# Mutating a nanobody against a DUF1311 domain-containing protein

The target was a DUF1311 domain-containing protein from Alphaproteobacteria.

Target sequence: MLLPRVLAAGAPVWNCADPQVQQEIHRADKALNAQWKLASEEMKRRDERDGKPMDGRSGHMATPLAAQRAWLKLRDAHCQLDGYLFRAGSMEPLIVATCRTSLTEARTKQLQDLIEQQ

Starting nanobody, numbered sequentially along the chain: QVQLQESGGGSVQAGGSLTLSCAASGYISSRSITGWFRQAPGKENEGVAAIDNGGGATTYADSVKGRFTISRDNAKDTVYLRMNSLKPEDTAIYYCASRQYSSELGSARTYWGQGTQVTVSS

Backbone model:
């Protein structure tokens, strides 16, 4: 199954062509996609184990997926804003890329913590 | 809280060289961009060069490419700007700045040094 981030093809890196920056972005995206797979598999296992919630909610998988899709949009928009607010000509692409990598690494940790908390 | 201390500014003749240092102290995040801005009298701030603390990616303003080199010593938390072939147009106050990223949206902070004067005489 292709995760939402993988479906976005690793988001374009046209903001900075530096190979090291591109490598860091790809490394962070790959780690996020791997952790998302673990989290989504765990939420599917909980849905299979627990059945549909008695309160009519969509179960363990629906909310984390919606959150992940919203987070991807927020990451990209926020980092474009970050680059714009601190733009100094040639620095903007590096700022956008670094912001994106940092937030992606943080999200990977958040997803890890999510499935480790009962 | 990050504190930045610049050093290495001064006066030199056109064609000369200077190296600026920016030493960071306090908490330094795992992802940051540190760089140099300059402001000449009557002009807006110009980003000169920047380096990330991850892969060491660098960027330079077109006006300094080939003459200036930015580098980082992670053990000393210090960023250097080696300025060669200096021109009178490089005369400015040079500011070190560091943007520190955190796990929370909107919590990235930019810290600025006090600035150091570079004067290039004809």
């Amino acid at each position: 199954m292709l995760l939402p981030r993988v479906l976005a093809a690793g988001a374009p890196v046209w903001n900075c062509a530096d190979p090291q920056v591109q490598q860091e972005i790809h490394r962070a995206d790959k780690a996020l996609n791997a952790q998302w797979k673990l989290a989504s598999e765990e939420m599917k296992r909980r849905d299979e184990r627990d059945g549909k919630p008695m309160d009519g909610r969509s179960g363990h998988m629906a909310t984390p997926l919606a959150a992940q899709r919203a987070w991807l949009k927020l990451r990209d928009a926020h980092c474009q804003l970050d680059g714009y607010l601190f733009r100094a000509g040639s620095m903007e692409p590096l700022i956008v890329a670094t912001c994106r990598t940092s937030l992606t690494e943080a999200r990977t940790k958040q997803l890890q913590d999510l499935i480790e908390q009962q | 809280q990050v504190q930045l201390q610049e050093s290495g500014g001064g006066s030199v003749q056109a064609g000369g060289s200077l190296t600026l240092s920016c030493a960071a102290s306090g908490y330094i995040s795992s992802r940051s961009i540190t760089g140099w801005f300059r402001q000449a009298p009557g002009k807006e701030n110009e980003g000169v060069a920047a380096i990330d603390n991850g892969g060491g990616a660098t960027t330079y303003a077109d006006s300094v490419k080939g003459r200036f080199t930015i580098s980082r010593d992670n053990a000393k938390d210090t960023v250097y700007l080696r300025m060669n072939s200096l021109k009178p147009e490089d005369t400015a106050i040079y500011y070190c700045a560091s943007r520190q990223y955190s796990s929370e949206l909107g919590s990235a902070r930019t810290y600025w040094g006090q600035g150091t004067q570079v004067t290039v005489s004809s």

All structures and outcomes here were computed by comparing predicted interfaces, and none was measured.

Step 1. The starting design, the first template, received A57I in CDR2 and Y101T in CDR3. A57 had hydrogen-bonded through its backbone to target Q20, while Y101 had bonded to target D82 and lain against T98, C99 and S102. With both mutations introduced, predicted affinity fell, and the template stayed. The variant could not be placed reliably on the target, so its contacts offered no explanation.

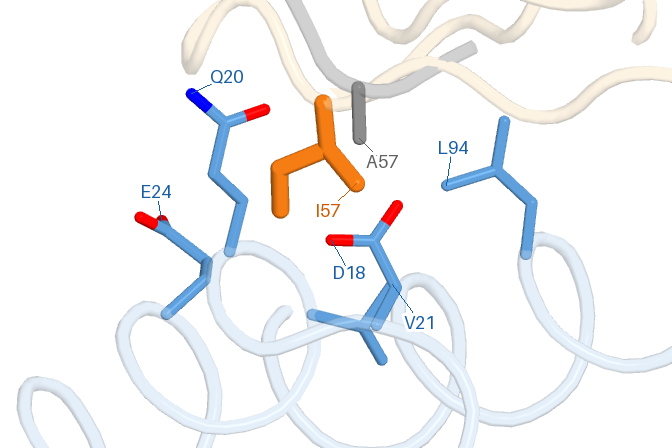
A57I near target D18, Q20, V21, E24 and L94, with the old side chain gray, the new one orange and target residues blue. Throughout, dashed lines are the polar contacts of just the one model drawn; the description keeps to bonds found in a majority of the models.

Step 2. I33V in CDR1 was paired with D52E in CDR2. I33 had rested on target L94, I95 and T98, and D52 had only grazed L94 and T98. The modelled complex was tighter, and this variant became the template. V33 kept the old contacts and added target M91, binder R99 reached target I95, and E52 remained marginal. The smaller valine may have seated better on this hydrophobic patch, though neither mutation was tried alone.

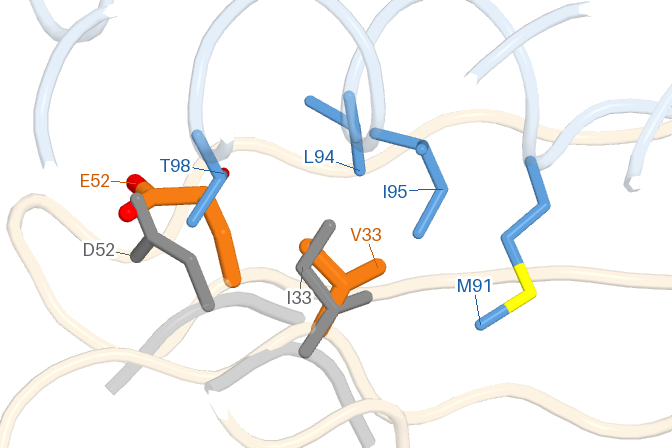
I33V and D52E beside target M91, L94, I95 and T98.

Step 3. S32G in CDR1 came with S103N in CDR3. S32 had brushed target T98, and S103 had brushed target S102 and A106. The variant was a weaker predicted binder and was dropped. G32 still skimmed T98, N103 skimmed only A106, and binder E52 now sat close to target E24. Repulsion between those glutamates, or extra flexibility from glycine, could have contributed.

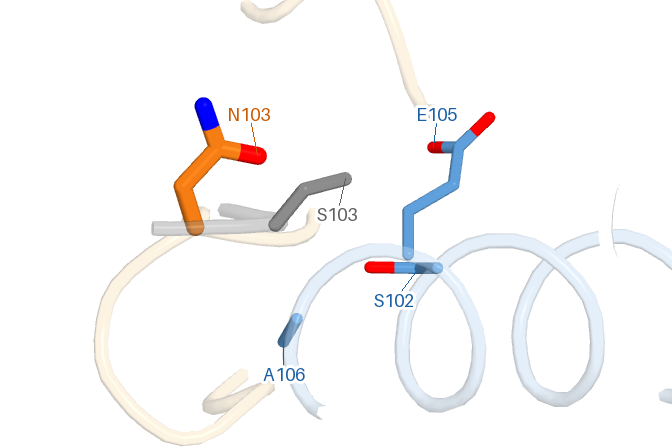
S103N with target S102, E105 and A106.

Step 4. E52T replaced the CDR2 glutamate that had lightly touched target L94 and T98. Predicted binding improved, and T52 joined the template. The threonine made firm contact with L94. A short, neutral side chain with a methyl group probably suited that leucine better than a carboxylate did, especially with acidic target E24 nearby.

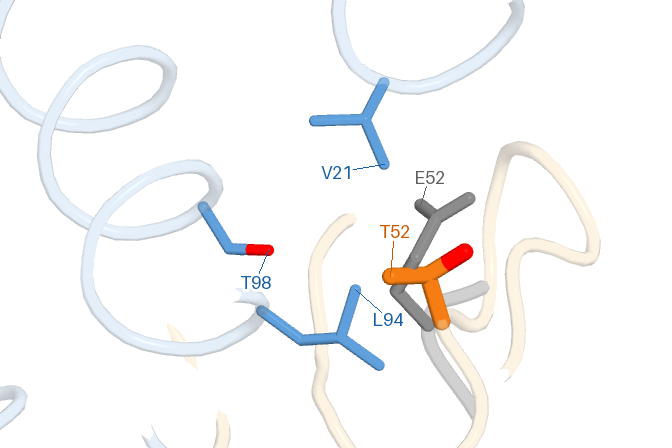
E52T with target V21, L94 and T98.

Step 5. T110E changed a CDR3 residue that had leaned on target F86. Computed affinity dropped, so T110 stayed. The glutamate still met F86, but hydrogen bonds from binder A49 to target S90 and from binder S103 to target S102 disappeared. A negative charge was probably a poor partner for the aromatic ring and may have shifted the fit.

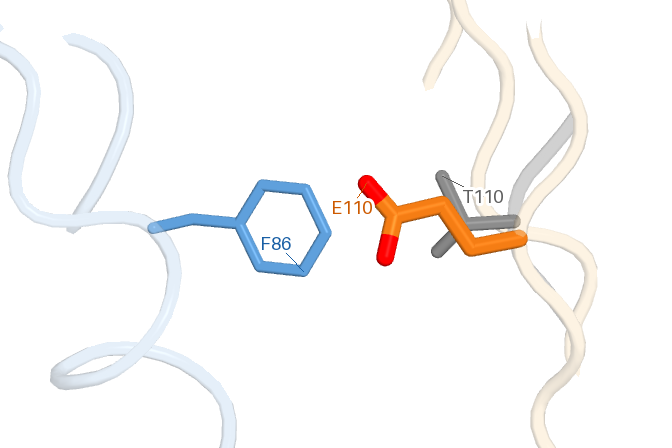
T110E beside target F86.

Step 6. R31T altered the CDR1 arginine that had formed salt bridges with target E24 and E105 and rested against T101. The predicted complex was much looser, and the mutation was discarded. T31 only grazed target T98 and S102, and the backbone bond between binder G47 and target A88 was lost too. Threonine had neither the reach nor the charge to bridge the glutamates, which likely explained the large loss.

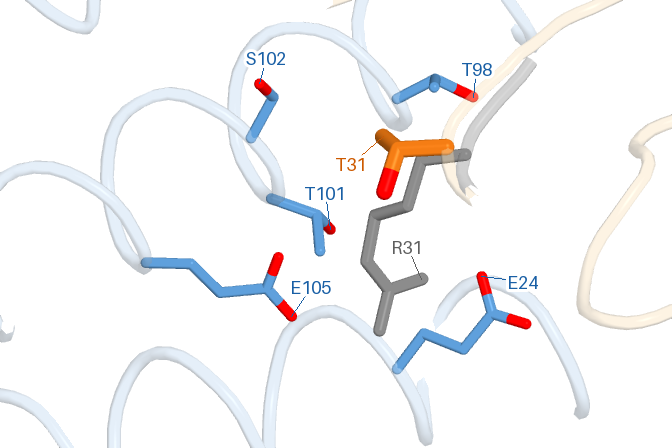
R31T with target E24, T98, T101, S102 and E105.

Step 7. Y101R and S103K were made together in CDR3. Y101 had bonded to target D82 and covered T98, C99 and S102, while S103 had hydrogen-bonded to target S102 and E105. This variant was a far weaker binder in the prediction and was not kept. R101 gained a salt bridge to D82 and hydrogen bonds to target T98 and the I95 backbone, but left S102. K103 lost the serine's bonds and merely brushed target A106. The new polar contacts apparently could not make up for losing the ring, the serine or both.

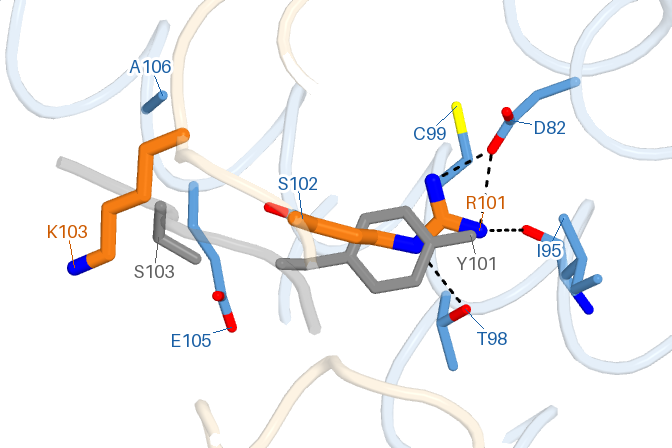
Y101R and S103K with target D82, I95, T98, C99, S102, E105 and A106.

Step 8. G56R in CDR2 accompanied R99Y in CDR3. G56 had just reached target Q20, and R99 had formed a salt bridge with target D82 while lying along F86 and I95. Predicted binding suffered badly, leaving the template unchanged. R56 settled against Q20. Y99 hydrogen-bonded to D82, but binder Y101 lost its hold on target D82, T98 and C99. Losing the salt bridge and displacing Y101 seemed the likely cause, although R56 could have shared the blame.

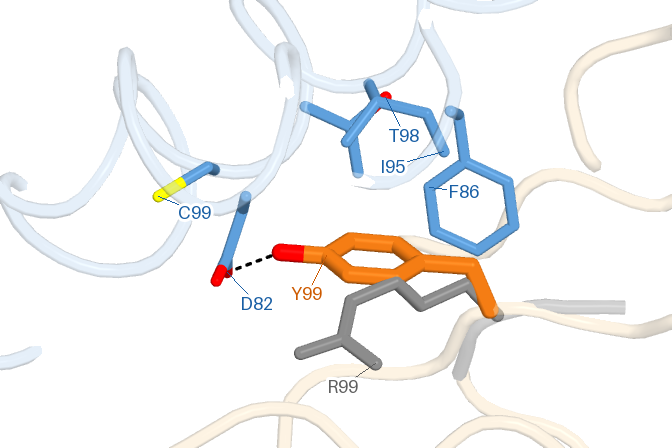
R99Y with target D82, F86, I95, T98 and C99.

Step 9. Y101V alone replaced the tyrosine that had bonded to target D82 and spanned T98, C99 and S102. Modelled affinity fell sharply, and Y101 stayed. Valine kept T98 and C99 but reached neither D82 nor S102. Binder L105 picked up target L74, H78 and L103, which did not compensate. The site seemed to need tyrosine's broad ring and hydroxyl, consistent with the losses in steps 1 and 7.

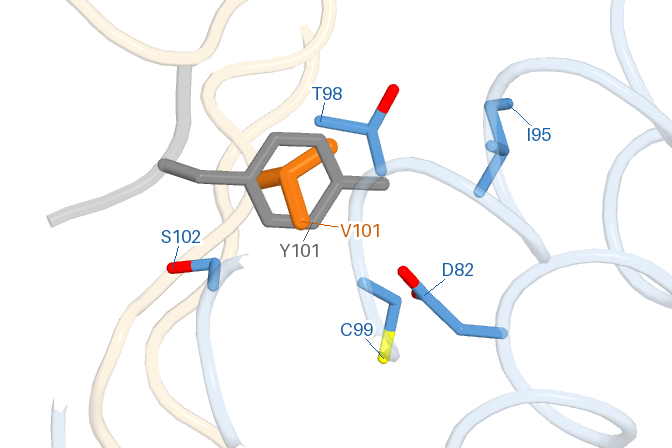
Y101V with target D82, I95, T98, C99 and S102.

Step 10. S102N and L105T both changed CDR3. Binder S102 had skimmed the target's own S102, and L105 had no lasting contact in the template. The complex was predicted to be tighter, and both mutations were carried forward. N102 stayed marginal and T105 just reached target A106, but binder S103, between them, gained a backbone-to-backbone hydrogen bond with A106. The benefit may have come from loop positioning, and could not be assigned to either mutation.

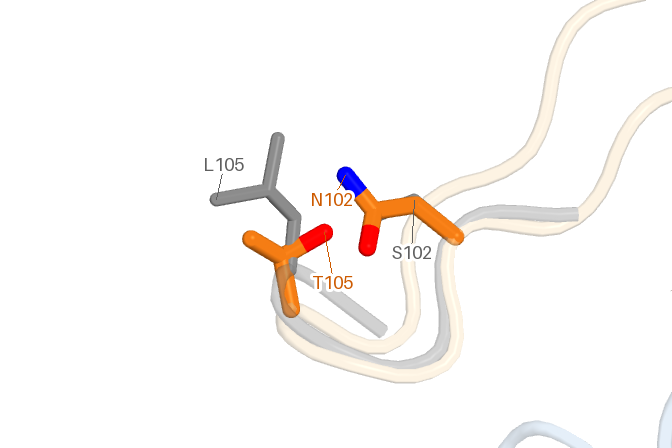
S102N and L105T, with no target residue close enough to be drawn.

Step 11. S30K in CDR1 was combined with E104D in CDR3. S30 had no persistent partner, and E104 had grazed target A106 and K109. The variant was about level with the template in predicted binding and was not adopted. K30 found no partner either, while D104 formed a salt bridge with K109. That pair may have been too exposed to water to add much.

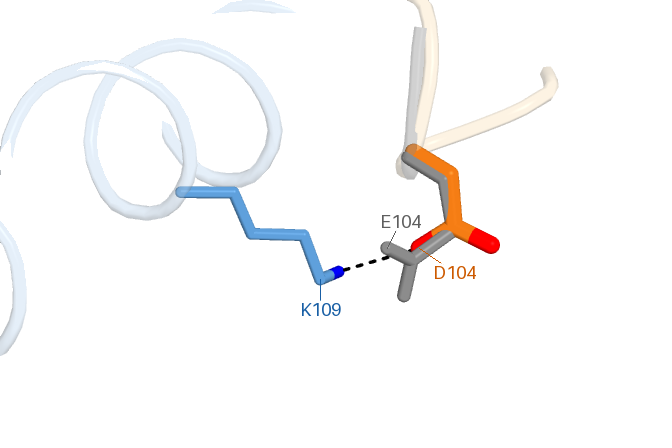
E104D beside target K109.

Step 12. G55V added a side chain at a CDR2 position that had no regular target contact. Predicted binding was essentially unaffected, and G55 remained. The valine lay against target Q20 and E24, polar residues that probably offered little reward for a hydrophobic group.

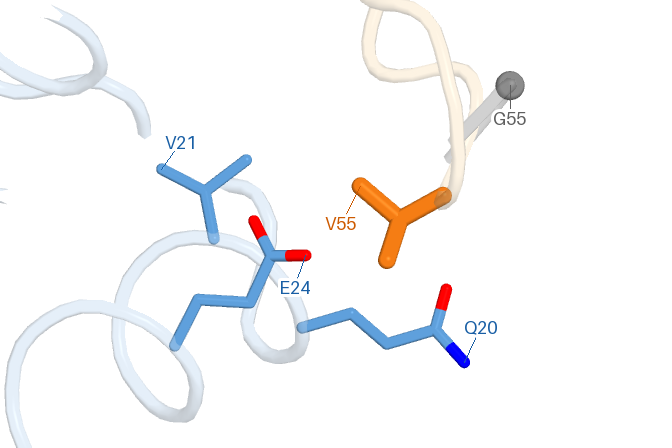
G55V with target Q20, V21 and E24.

Step 13. G54S in CDR2 was tried with E104D. G54 had made no consistent contact, and E104 had lightly touched target A106 and K109. Computed affinity held steady, so the template stood. S54 brushed target E24, and D104 again paired with K109. Both contacts were presumably too peripheral to matter.

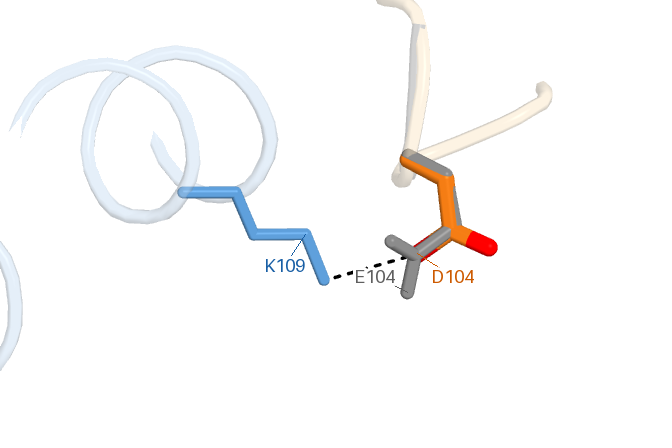
E104D with target K109.

Step 14. E104D was then made alone, at the glutamate that had skimmed target A106 and K109. The modelled complex was about as tight as before, and E104 was retained. The salt bridge to K109 reappeared, suggesting that its benefit roughly cancelled the cost of stripping water from the charges.

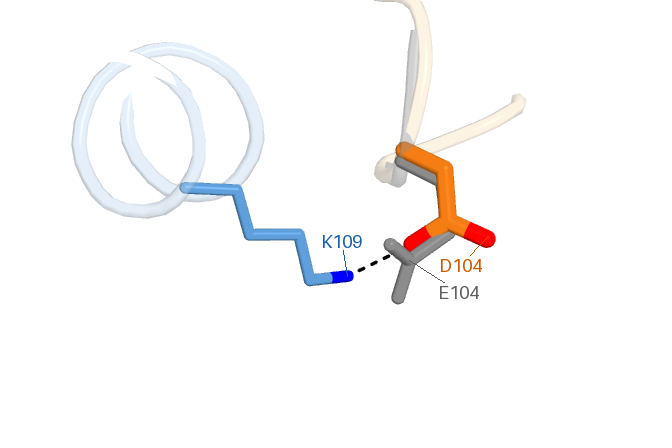
E104D next to target K109.

Step 15. T52F and A57Y placed aromatic rings in CDR2, where T52 had contacted target L94 and A57 had contacted target D18. The variant was a much weaker predicted binder and was set aside. F52 touched target V21, L94 and T98, and Y57 touched C16, D18, V21 and L94, but binder A49 lost its backbone bond to target S90. Despite the wider contact, one or both rings may have wedged the framework away.

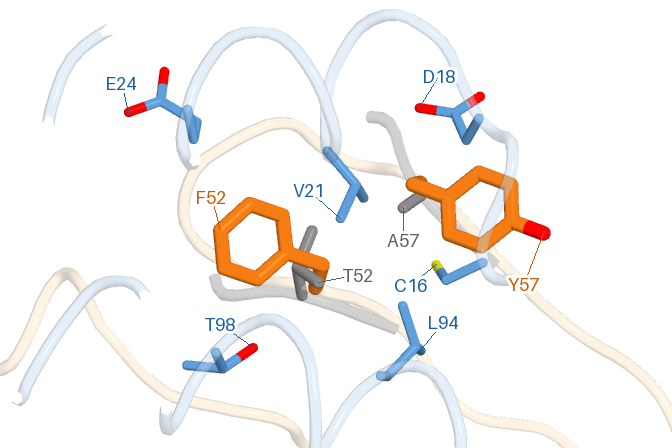
T52F and A57Y with target C16, D18, V21, E24, L94 and T98.

Step 16. G54S was made by itself, at a glycine with no stable target contact. Predicted binding hardly changed, and the template kept G54. As in step 13, the serine only grazed target E24, probably too lightly to count.

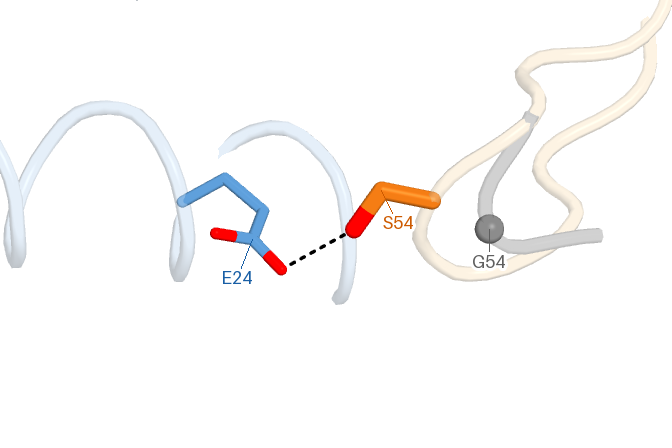
G54S near target E24.

Step 17. A108S changed a CDR3 alanine that had stayed clear of the target. Modelled affinity held level, so A108 stayed. The serine also lacked a partner, which fitted the result, and a new backbone bond from binder G55 to target Q20 brought no evident gain.

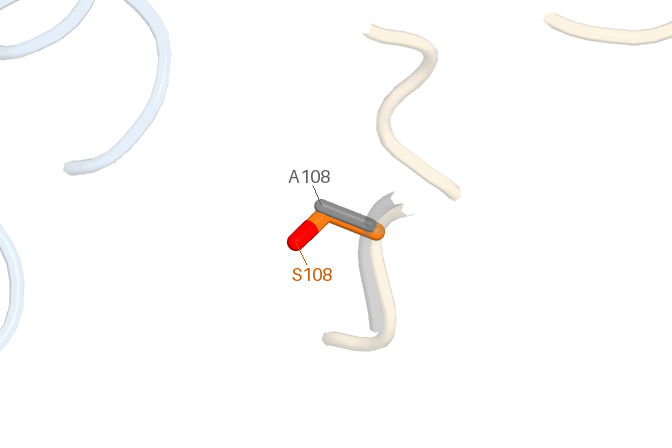
A108S, with no target residue near enough to be drawn.

The best design was the template from step 10, carrying I33V, D52T (by way of E52), S102N and L105T. It was predicted to bind far better than the start, with moderate confidence in the modelled interface.

Final sequence: QVQLQESGGGSVQAGGSLTLSCAASGYISSRSVTGWFRQAPGKENEGVAAITNGGGATTYADSVKGRFTISRDNAKDTVYLRMNSLKPEDTAIYYCASRQYNSETGSARTYWGQGTQVTVSS

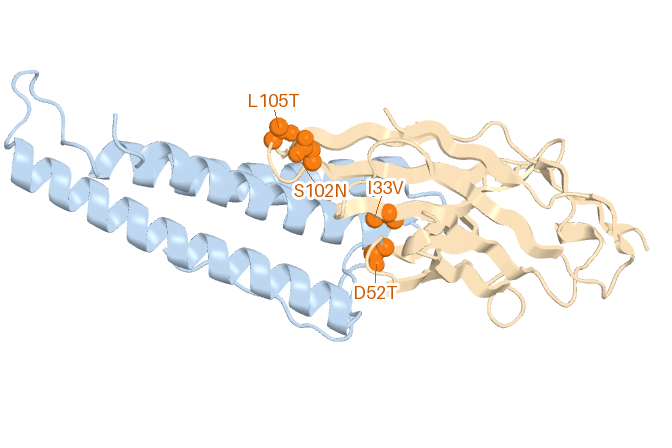
The whole final complex, with the target pale blue, the binder pale orange and side chains that differ from the start as orange spheres.

Against this target, the predictions favored long, positive side chains facing the acidic residues: binder R31 between target E24 and E105, and binder R99 at target D82. They also favored tyrosine at binder 101, bonding to D82 and covering target T98, C99 and S102. Single mutations supported R31 and Y101, while the case for R99 rested on a double mutation.

The target patch of M91, L94, I95 and T98 was best met by compact, uncharged binder residues such as V33 and T52, and target F86 by neutral T110. The favored design also kept backbone bonds from binder G47 and A49 to target A88 and S90, and a small serine at binder 103 bonding to target S102, E105 and A106.

The predictions argued against shortening binder R31 or Y101, putting acids at 52 or 110, and crowding 52 and 57 together with rings. The mutations tried at binder 30, 54, 55, 104 and 108 made little predicted difference, even when they added contacts.